Designing a nanobody against a Shinella DUF3606 protein

The target is a DUF3606 domain-containing protein from an unclassified Shinella, and the sequence used may represent just one domain of it.

Target sequence: MRQRAGSTMGHARLIYSVDEFADRYSLPLDEAADYHRRFGPDRDELDAFMATKAEADANRARLRRWKN

Starting nanobody: QVQLVESGGGSVQAGGSLRLSCAASGNIDSIKVMGWFRQAPGKEREGVAALYRYFDLPYYADSVKGRFTVSLDNAKNTVYLQMNSLKPEDTALYYCAAGLSFRGLNVLDPNQYDYWGQGTQVTVSA

Predicted complex (target, then binder):
Amino acid sequence: MRQRAGSTMGHARLIYSVDEFADRYSLPLDEAADYHRRFGPDRDELDAFMATKAEADANRARLRRWKN
Amino acid sequence: QVQLVESGGGSVQAGGSLRLSCAASGNIDSIKVMGWFRQAPGKEREGVAALYRYFDLPYYADSVKGRFTVSLDNAKNTVYLQMNSLKPEDTALYYCAAGLSFRGLNVLDPNQYDYWGQGTQVTVSA
């Protein structure tokens, strides 16, 4: 029983649910569901997507300041 | 599955400009990042410029920053490399590449890419 639960939890820790993902990144649920459907459910890939999005947002803010 | 076709290479004198194109076809919905790489005779393949598809987030090698611009037309599934102020050291075979994941240590590392074009030659004379 405990071995099966550990294996199940190990698999679950490799993916996000939509709710977990939304909570982790403080996202509106509809936005989290969209990203999860398009790029998930893998945790590492969704984390990489969010890190890339954060860098893109920062770059856009910087470019807006210095643009043209 | 994904096919990449480069065009726009050619010969120019130093100081000139060229625009490379790379049209993607096939299972293009899977593409997360597109990059330009180059290889001169006797040298290792090196990253030139790359762009995350969904974010318009460009990256450039230091040697081309300010001279080259990468851009993407999502409607045509085509990535471009505008090369201005060309130098003889820019002479190389230029490759288009596509990656299927946001995960990676370095977006200018060729090992992060899953599909490659055949290349287009750029020659810059002194």
């Amino acid at each position: 029983m405990r071995q099966r639960a550990g294996s199940t939890m190990g698999h679950a820790r490799l993916i996000y649910s939509v709710d977990e993902f939304a909570d982790r990144y403080s996202l509106p649920l509809d936005e989290a569901a969209d990203y999860h459907r398009r790029f998930g459910p893998d945790r590492d890939e969704l984390d990489a997507f969010m890190a890339t999005k954060a860098e893109a947002d920062a770059n856009r803010a910087r470019l807006r300041r210095w643009k043209n | 599955q994904v096919q990449l076709v480069e065009s726009g290479g050619g010969s120019v004198q130093a100081g000139g400009s060229l625009r490379l194109s790379c049209a993607a076809s096939g299972n293009i919905d899977s593409i997360k990042v597109m990059g330009w790489f180059r290889q001169a005779p006797g040298k290792e393949r090196e990253g030139v410029a790359a762009l995350y598809r969904y974010f318009d987030l460009p990256y450039y090698a230091d040697s081309v920053k300010g001279r080259f611009t990468v851009s993407l037309d999502n409607a045509k599934n085509t990535v471009y490399l505008q090369m201005n102020s060309l130098k003889p050291e820019d002479t190389a075979l230029y490759y288009c590449a596509a990656g299927l994941s946001f995960r990676g240590l370095n977006v200018l590392d060729p090992n992060q890419y899953d599909y490659w074009g055949q290349g287009t030659q750029v020659t810059v004379s002194a």

The site is helical. It combines aromatic and small target residues (Y35, F39, A48, F49, T52, A56) with acidic ones (D44, E45, E55), basic ones (R38, K53, R60) and the polar N59. The nanobody meets it with all three binding loops: CDR1 (K32), CDR2 (Y52, Y54, F55, L57, Y59) and CDR3 (S101, F102, R103). Numbering runs sequentially along each chain and follows no antibody scheme.

All structures and outcomes here are computed predictions, and none comes from an experiment. Each trial makes one or two replacements in the parent sequence, meaning the best nanobody so far, and is compared with it.

1. Is the S101G variant predicted to bind the target more strongly? Result: No, it appears to bind more weakly. In the parent sequence, S101 in CDR3 hydrogen-bonds to target E45. Glycine has no hydroxyl and makes a loop more flexible. Either effect could explain the loss, but the variant cannot be placed reliably on the target. S101 stays.

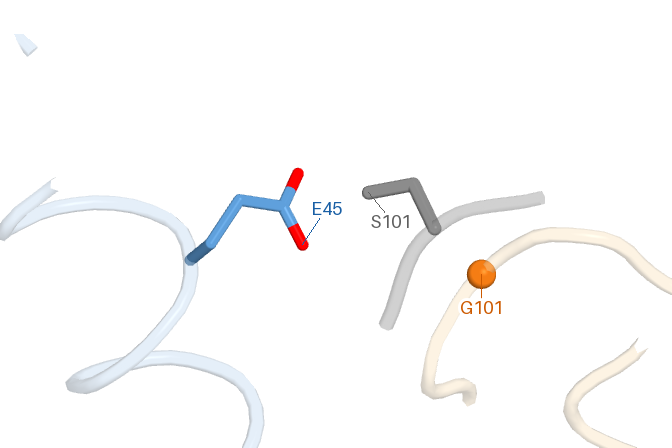
S101G is shown beside target E45, with the old side chain in gray, the new residue in orange and the target in blue. Here and below, any dashes link polar atoms that lie close in one sampled model; the description keeps to bonds found in a majority of the models.

2. Does predicted binding survive F55H+R103M intact? Result: No, it weakens. F55 in CDR2 rests against target F49, T52, K53 and A56, while R103 in CDR3 forms salt bridges with target D44 and E45. Histidine is smaller and more polar than phenylalanine, and methionine has no charge to offer the acids. The variant's position is uncertain, and neither replacement can be blamed alone. Both are dropped.

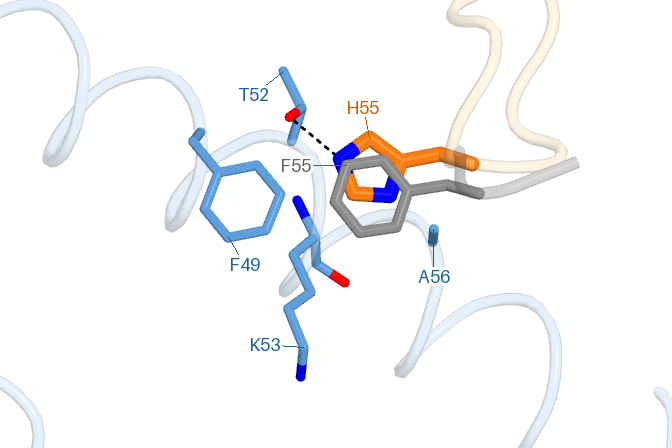
F55H is shown with target F49, T52, K53 and A56.

3. True or false: compared with the parent sequence, G99R changes predicted binding very little. Result: False; it improves greatly. Neither glycine nor arginine at this CDR3 position keeps a steady contact with the target, so contacts do not explain the gain. One possibility is that replacing a flexible glycine helps hold the neighboring contact residues in place. G99R joins the parent sequence.

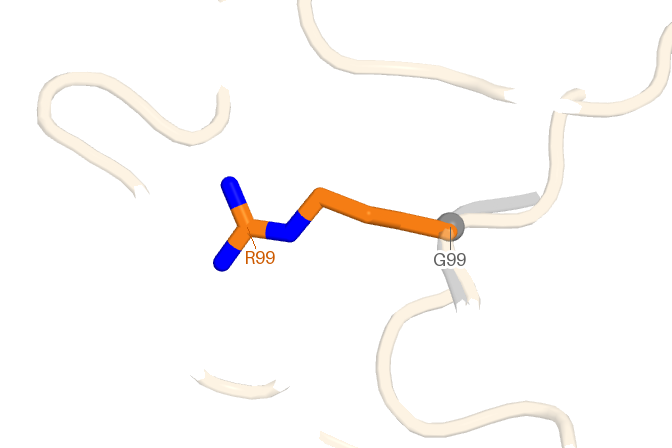
G99R is shown with no target residue close enough to draw.

4. Is there any predicted binding benefit from L57I+F102R? Result: None. The pair is a serious liability. L57 in CDR2 lies against target E55, A56 and N59. F102 in CDR3 nestles among target F39, E45, A48, F49 and T52, with a backbone hydrogen bond to E45. Arginine would bring a charge into largely nonpolar surroundings, and isoleucine branches closer to the backbone than leucine. Either could hurt, and no dependable bound arrangement emerges to tell them apart. The parent sequence stands.

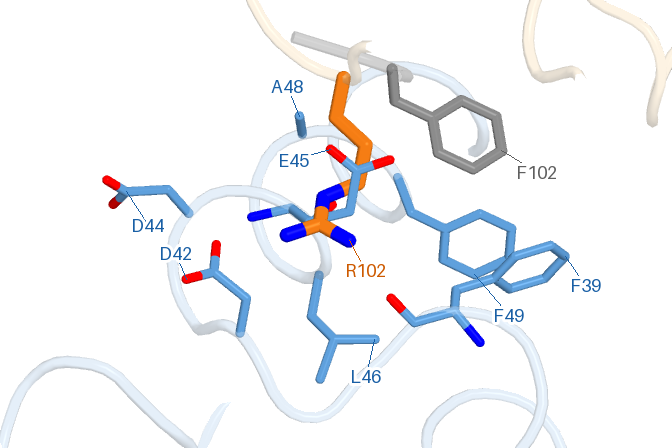
F102R is laid onto the earlier design's pose, with target F39, D42, D44, E45, L46, A48 and F49.

5. What does K32R do to predicted affinity for the target? Result: It leaves it about the same. K32 in CDR1 leans on target F39, and arginine keeps that contact while adding a salt bridge to target E45. The bridge brings no clear gain, perhaps because pairing two charges costs them favorable interactions with water. The replacement is not adopted here.

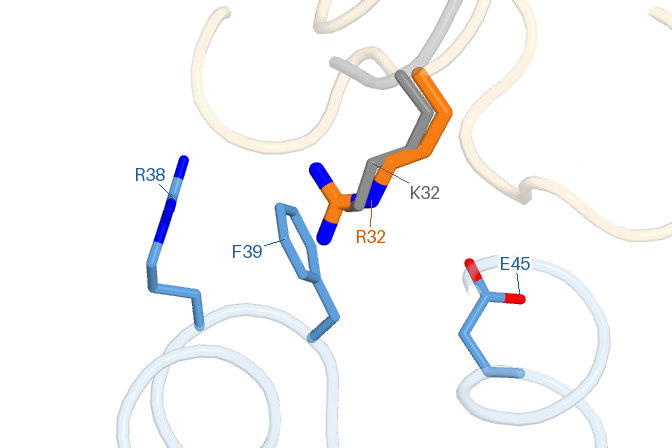
K32R is shown with target R38, F39 and E45.

6. Where does the L100V variant land relative to the parent sequence in predicted binding? Result: On par. Both leucine and the shorter valine only graze target E45, which suggests that this CDR3 side chain has little direct contact to lose. L100 stays.

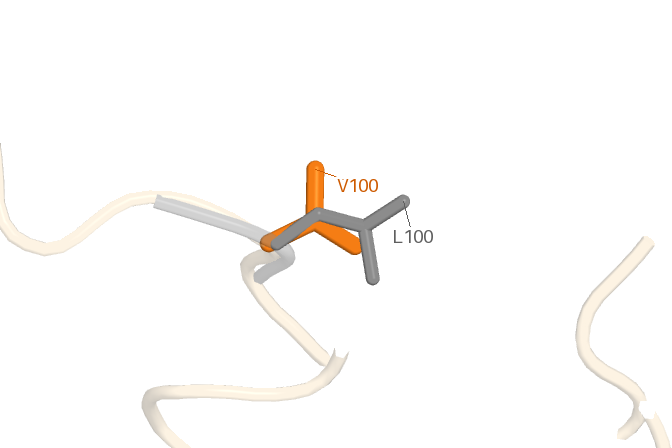
L100V is shown with no target residue near enough to include.

7. Is the F102S variant predicted to bind the target more strongly? Result: No, it appears to bind far more weakly. Small, polar serine cannot fill the space that the ring occupies among target F39, A48, F49 and T52, and the variant finds no convincing placement. Because this replacement comes alone, the loss belongs to position 102, probably through lost hydrophobic packing. F102 stays.

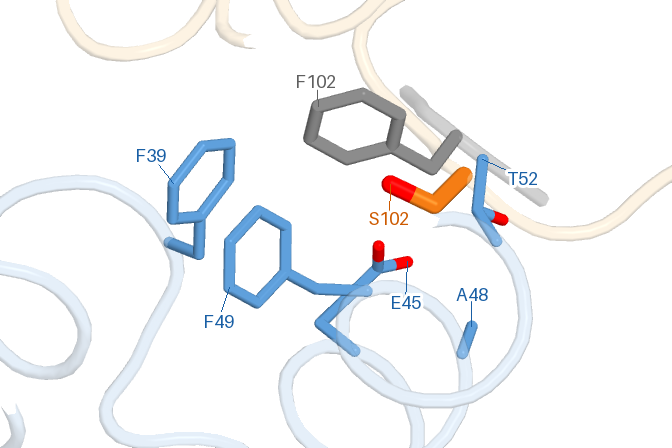
F102S is shown with target F39, E45, A48, F49 and T52.

8. Does predicted binding survive F55W+L57I intact? Result: No, it weakens sharply. W55 keeps the contacts with target F49, T52, K53 and A56 and adds a hydrogen bond to T52. I57 still touches target A56 and N59 but loses E55, and binder R103 loses its salt bridge to target D44. The larger ring or the altered branching may disturb the fit beyond CDR2, outweighing the new hydrogen bond. Neither replacement is kept.

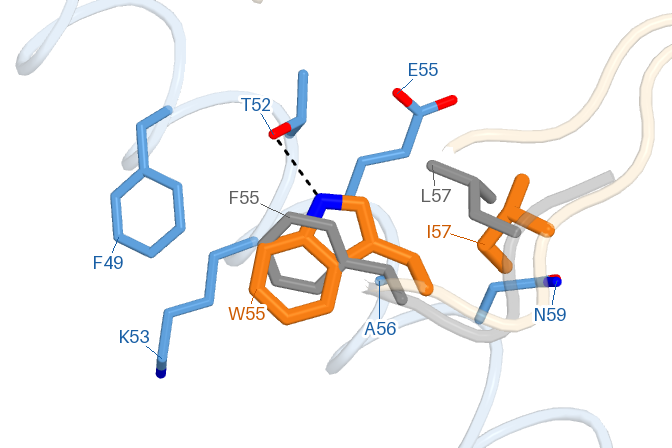
F55W+L57I is shown with target F49, T52, K53, E55, A56 and N59.

9. True or false: L57S+F102H makes little difference to predicted binding. Result: False; it deteriorates greatly. Serine gives up the hydrocarbon surface that L57 presents to target E55, A56 and N59. Histidine keeps a ring at 102, but a more polar one that may suit target F39 and F49 poorly. The modelled complex is too uncertain to show new contacts, and the two effects cannot be separated. The parent sequence stands.

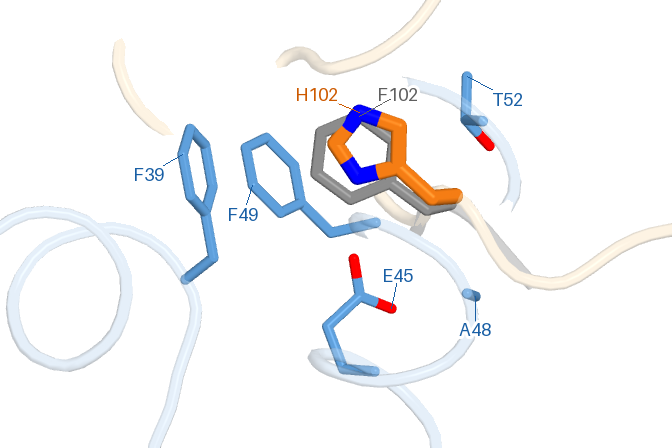
F102H is shown with target F39, E45, A48, F49 and T52.

10. Is there any binding benefit from N106P+Q112T? Result: Yes, a predicted benefit. Neither CDR3 position touches the target consistently, before or after, and binder Y59 even loses its hydrogen bond to target E55. The contacts therefore leave the gain unexplained. Proline may restrain the loop in a useful shape, but T112 could equally be responsible. Both replacements are carried forward.

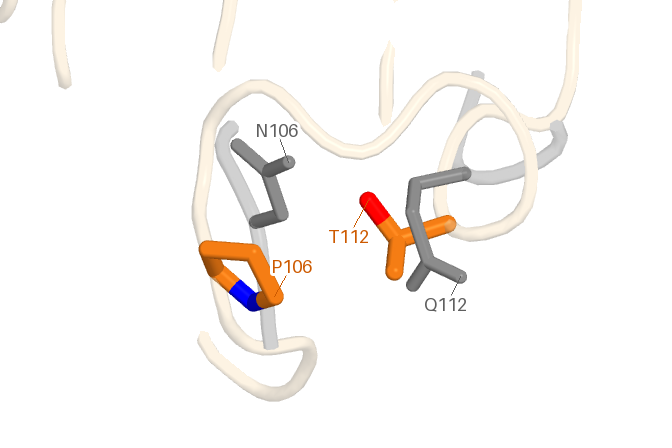
N106P+Q112T is shown with no target residue close enough to draw.

11. What does I28T+K32R do to predicted affinity? Result: It leaves it essentially unchanged. Position 28 in CDR1 makes no lasting target contact as either isoleucine or threonine. R32 lies against target F39 as lysine does, this time without a salt bridge. The contacts are much the same, and so is the outcome. The pair is not adopted.

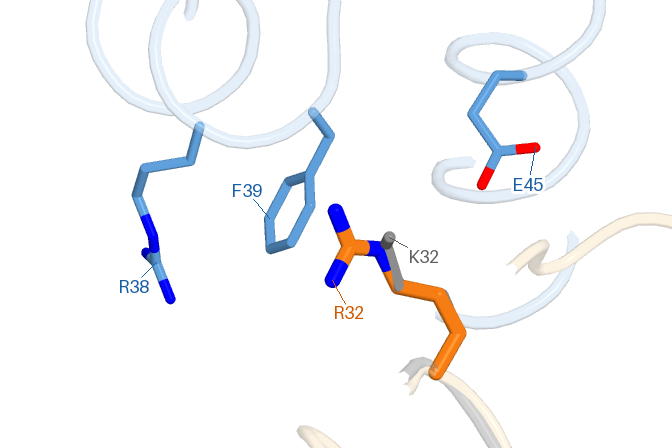
K32R is shown with target R38, F39 and E45.

12. Where does the K32R+R53T variant land relative to the parent sequence in predicted binding? Result: Above it. R32 keeps the contact with target F39, and position 53 in CDR2 has no steady partner on the target either way. Next door, binder Y54 gains packing against target F49, while binder F102 picks up target T52, a contact also seen in earlier models. Since K32R is neutral in trials 5 and 11, R53T may be helping CDR2 settle, although it is never tested alone. Both join the parent sequence.

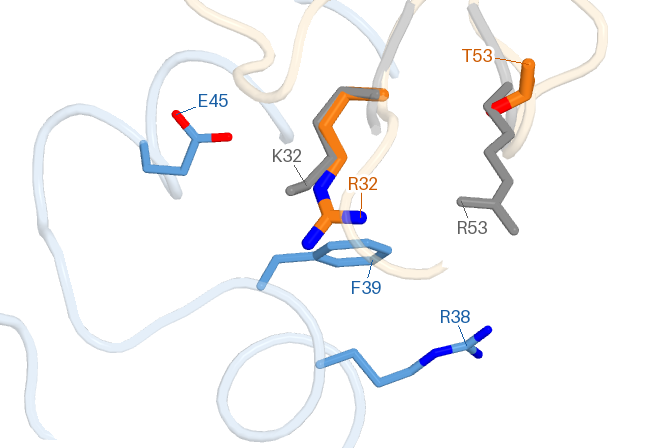
K32R+R53T is shown with target R38, F39 and E45.

13. Is the F102G variant predicted to bind the target more strongly? Result: No, it appears to bind much more weakly. Glycine preserves the backbone hydrogen bond to target E45 but loses all the ring's packing against target F39, E45, A48, F49 and T52. Binder R32 gains a salt bridge to target E45, yet these polar links apparently cannot make up for the missing side chain. F102 stays.

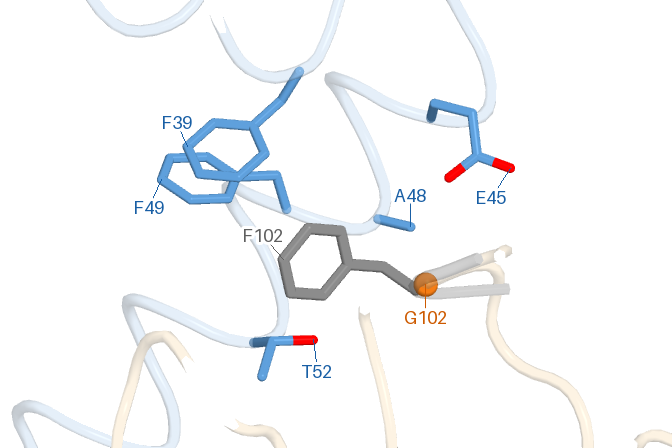
F102G is shown with target F39, E45, A48, F49 and T52.

14. Does predicted binding survive F102D intact? Result: No, it weakens severely. Aspartate hydrogen-bonds to target T52 but gives up both the ring's packing and the backbone bond to target E45. The nanobody shifts, and its R103 no longer rests against target D44. A negative charge probably fits badly in a nonpolar patch bordered by acids. The replacement is dropped.

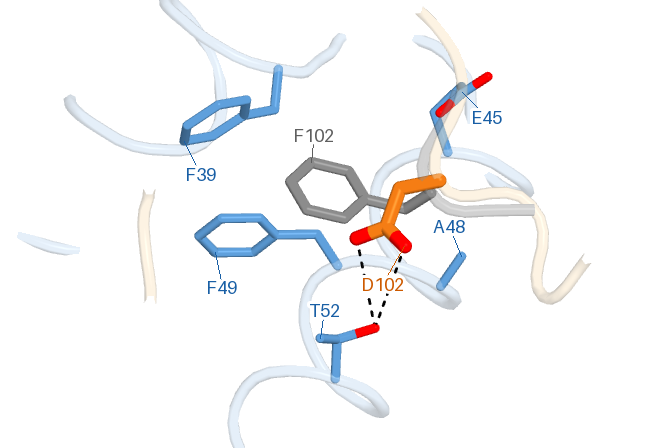
F102D is shown with target F39, E45, A48, F49 and T52.

15. True or false: compared with the parent sequence, S101E+F102M changes predicted binding very little. Result: False; it deteriorates. E101 only brushes target E45, trading serine's hydrogen bond for a like charge. M102 keeps the backbone bond and most of the packing but loses target F39. Elsewhere, binder R32 gains a hydrogen bond to the backbone of target R38, and binder R103 gains a salt bridge to target D42 and a backbone hydrogen bond to target E45. The loss is milder than in other trials at 102, plausibly because methionine is large and hydrophobic, though each replacement's share is unknown. Neither is kept.

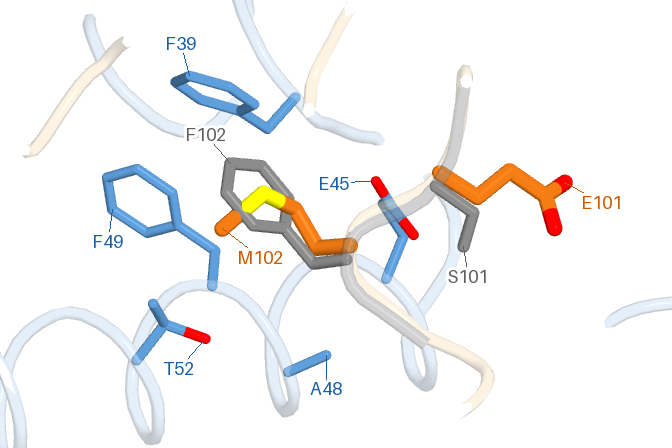
S101E+F102M is shown with target F39, E45, A48, F49 and T52.

16. Is there any predicted binding benefit from R32M? Result: None. It is a liability. Methionine touches target F39 just as arginine does, so that contact does not account for the loss. Since lysine and arginine perform alike here, a positive charge near target E45 may help even without a persistent salt bridge. R32 stays.

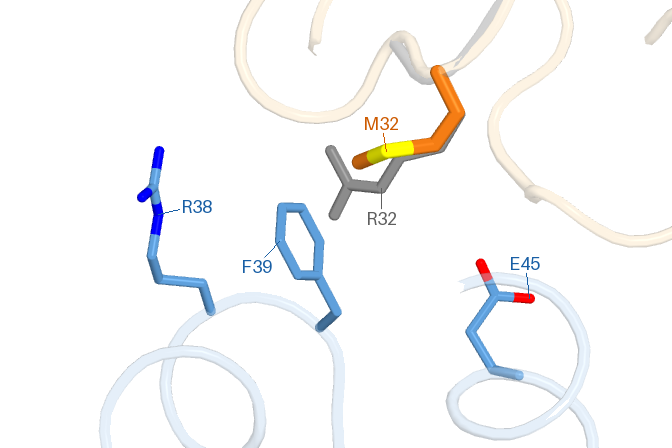
R32M is shown with target R38, F39 and E45.

The best design overall comes from trial 12 and carries K32R+R53T+G99R+N106P+Q112T. It is predicted to bind far better than the starting nanobody, and its interface is modelled with confidence.

Final nanobody: QVQLVESGGGSVQAGGSLRLSCAASGNIDSIRVMGWFRQAPGKEREGVAALYTYFDLPYYADSVKGRFTVSLDNAKNTVYLQMNSLKPEDTALYYCAARLSFRGLPVLDPNTYDYWGQGTQVTVSA

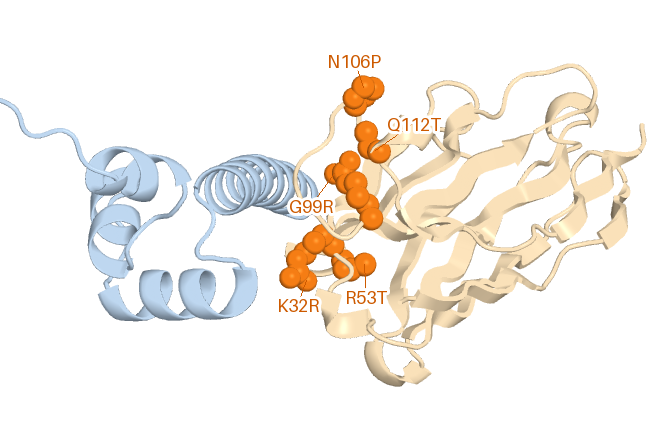
The final complex is shown with the target in pale blue, the binder in pale orange and the side chains that differ from the start as orange spheres.

Against this target, the predictions most clearly favor phenylalanine at binder position 102, filling the patch formed by target F39, A48, F49 and T52. On either side of it, they favor partners for the target's acids: a small hydrogen-bond donor, S101, for target E45, and a positive side chain, R103, for target D44 and E45. Binder position 32 does best with lysine or arginine against target F39.

In CDR2, the favored design lays Y52, Y54, F55 and L57 against the target's helices as an aromatic and hydrophobic surface. The evidence is less direct here, since the two tyrosines are never varied, and F55 and L57, like R103, change only alongside another replacement.

The predictions argue against small, polar or charged residues at 102, glycine at 101 and methionine at 32, and against trading a good fit for an extra hydrogen bond or salt bridge. They favor keeping the contact chemistry intact while varying loop positions that make no steady contact, as with R99, the P106 and T112 pair, and T53 alongside R32.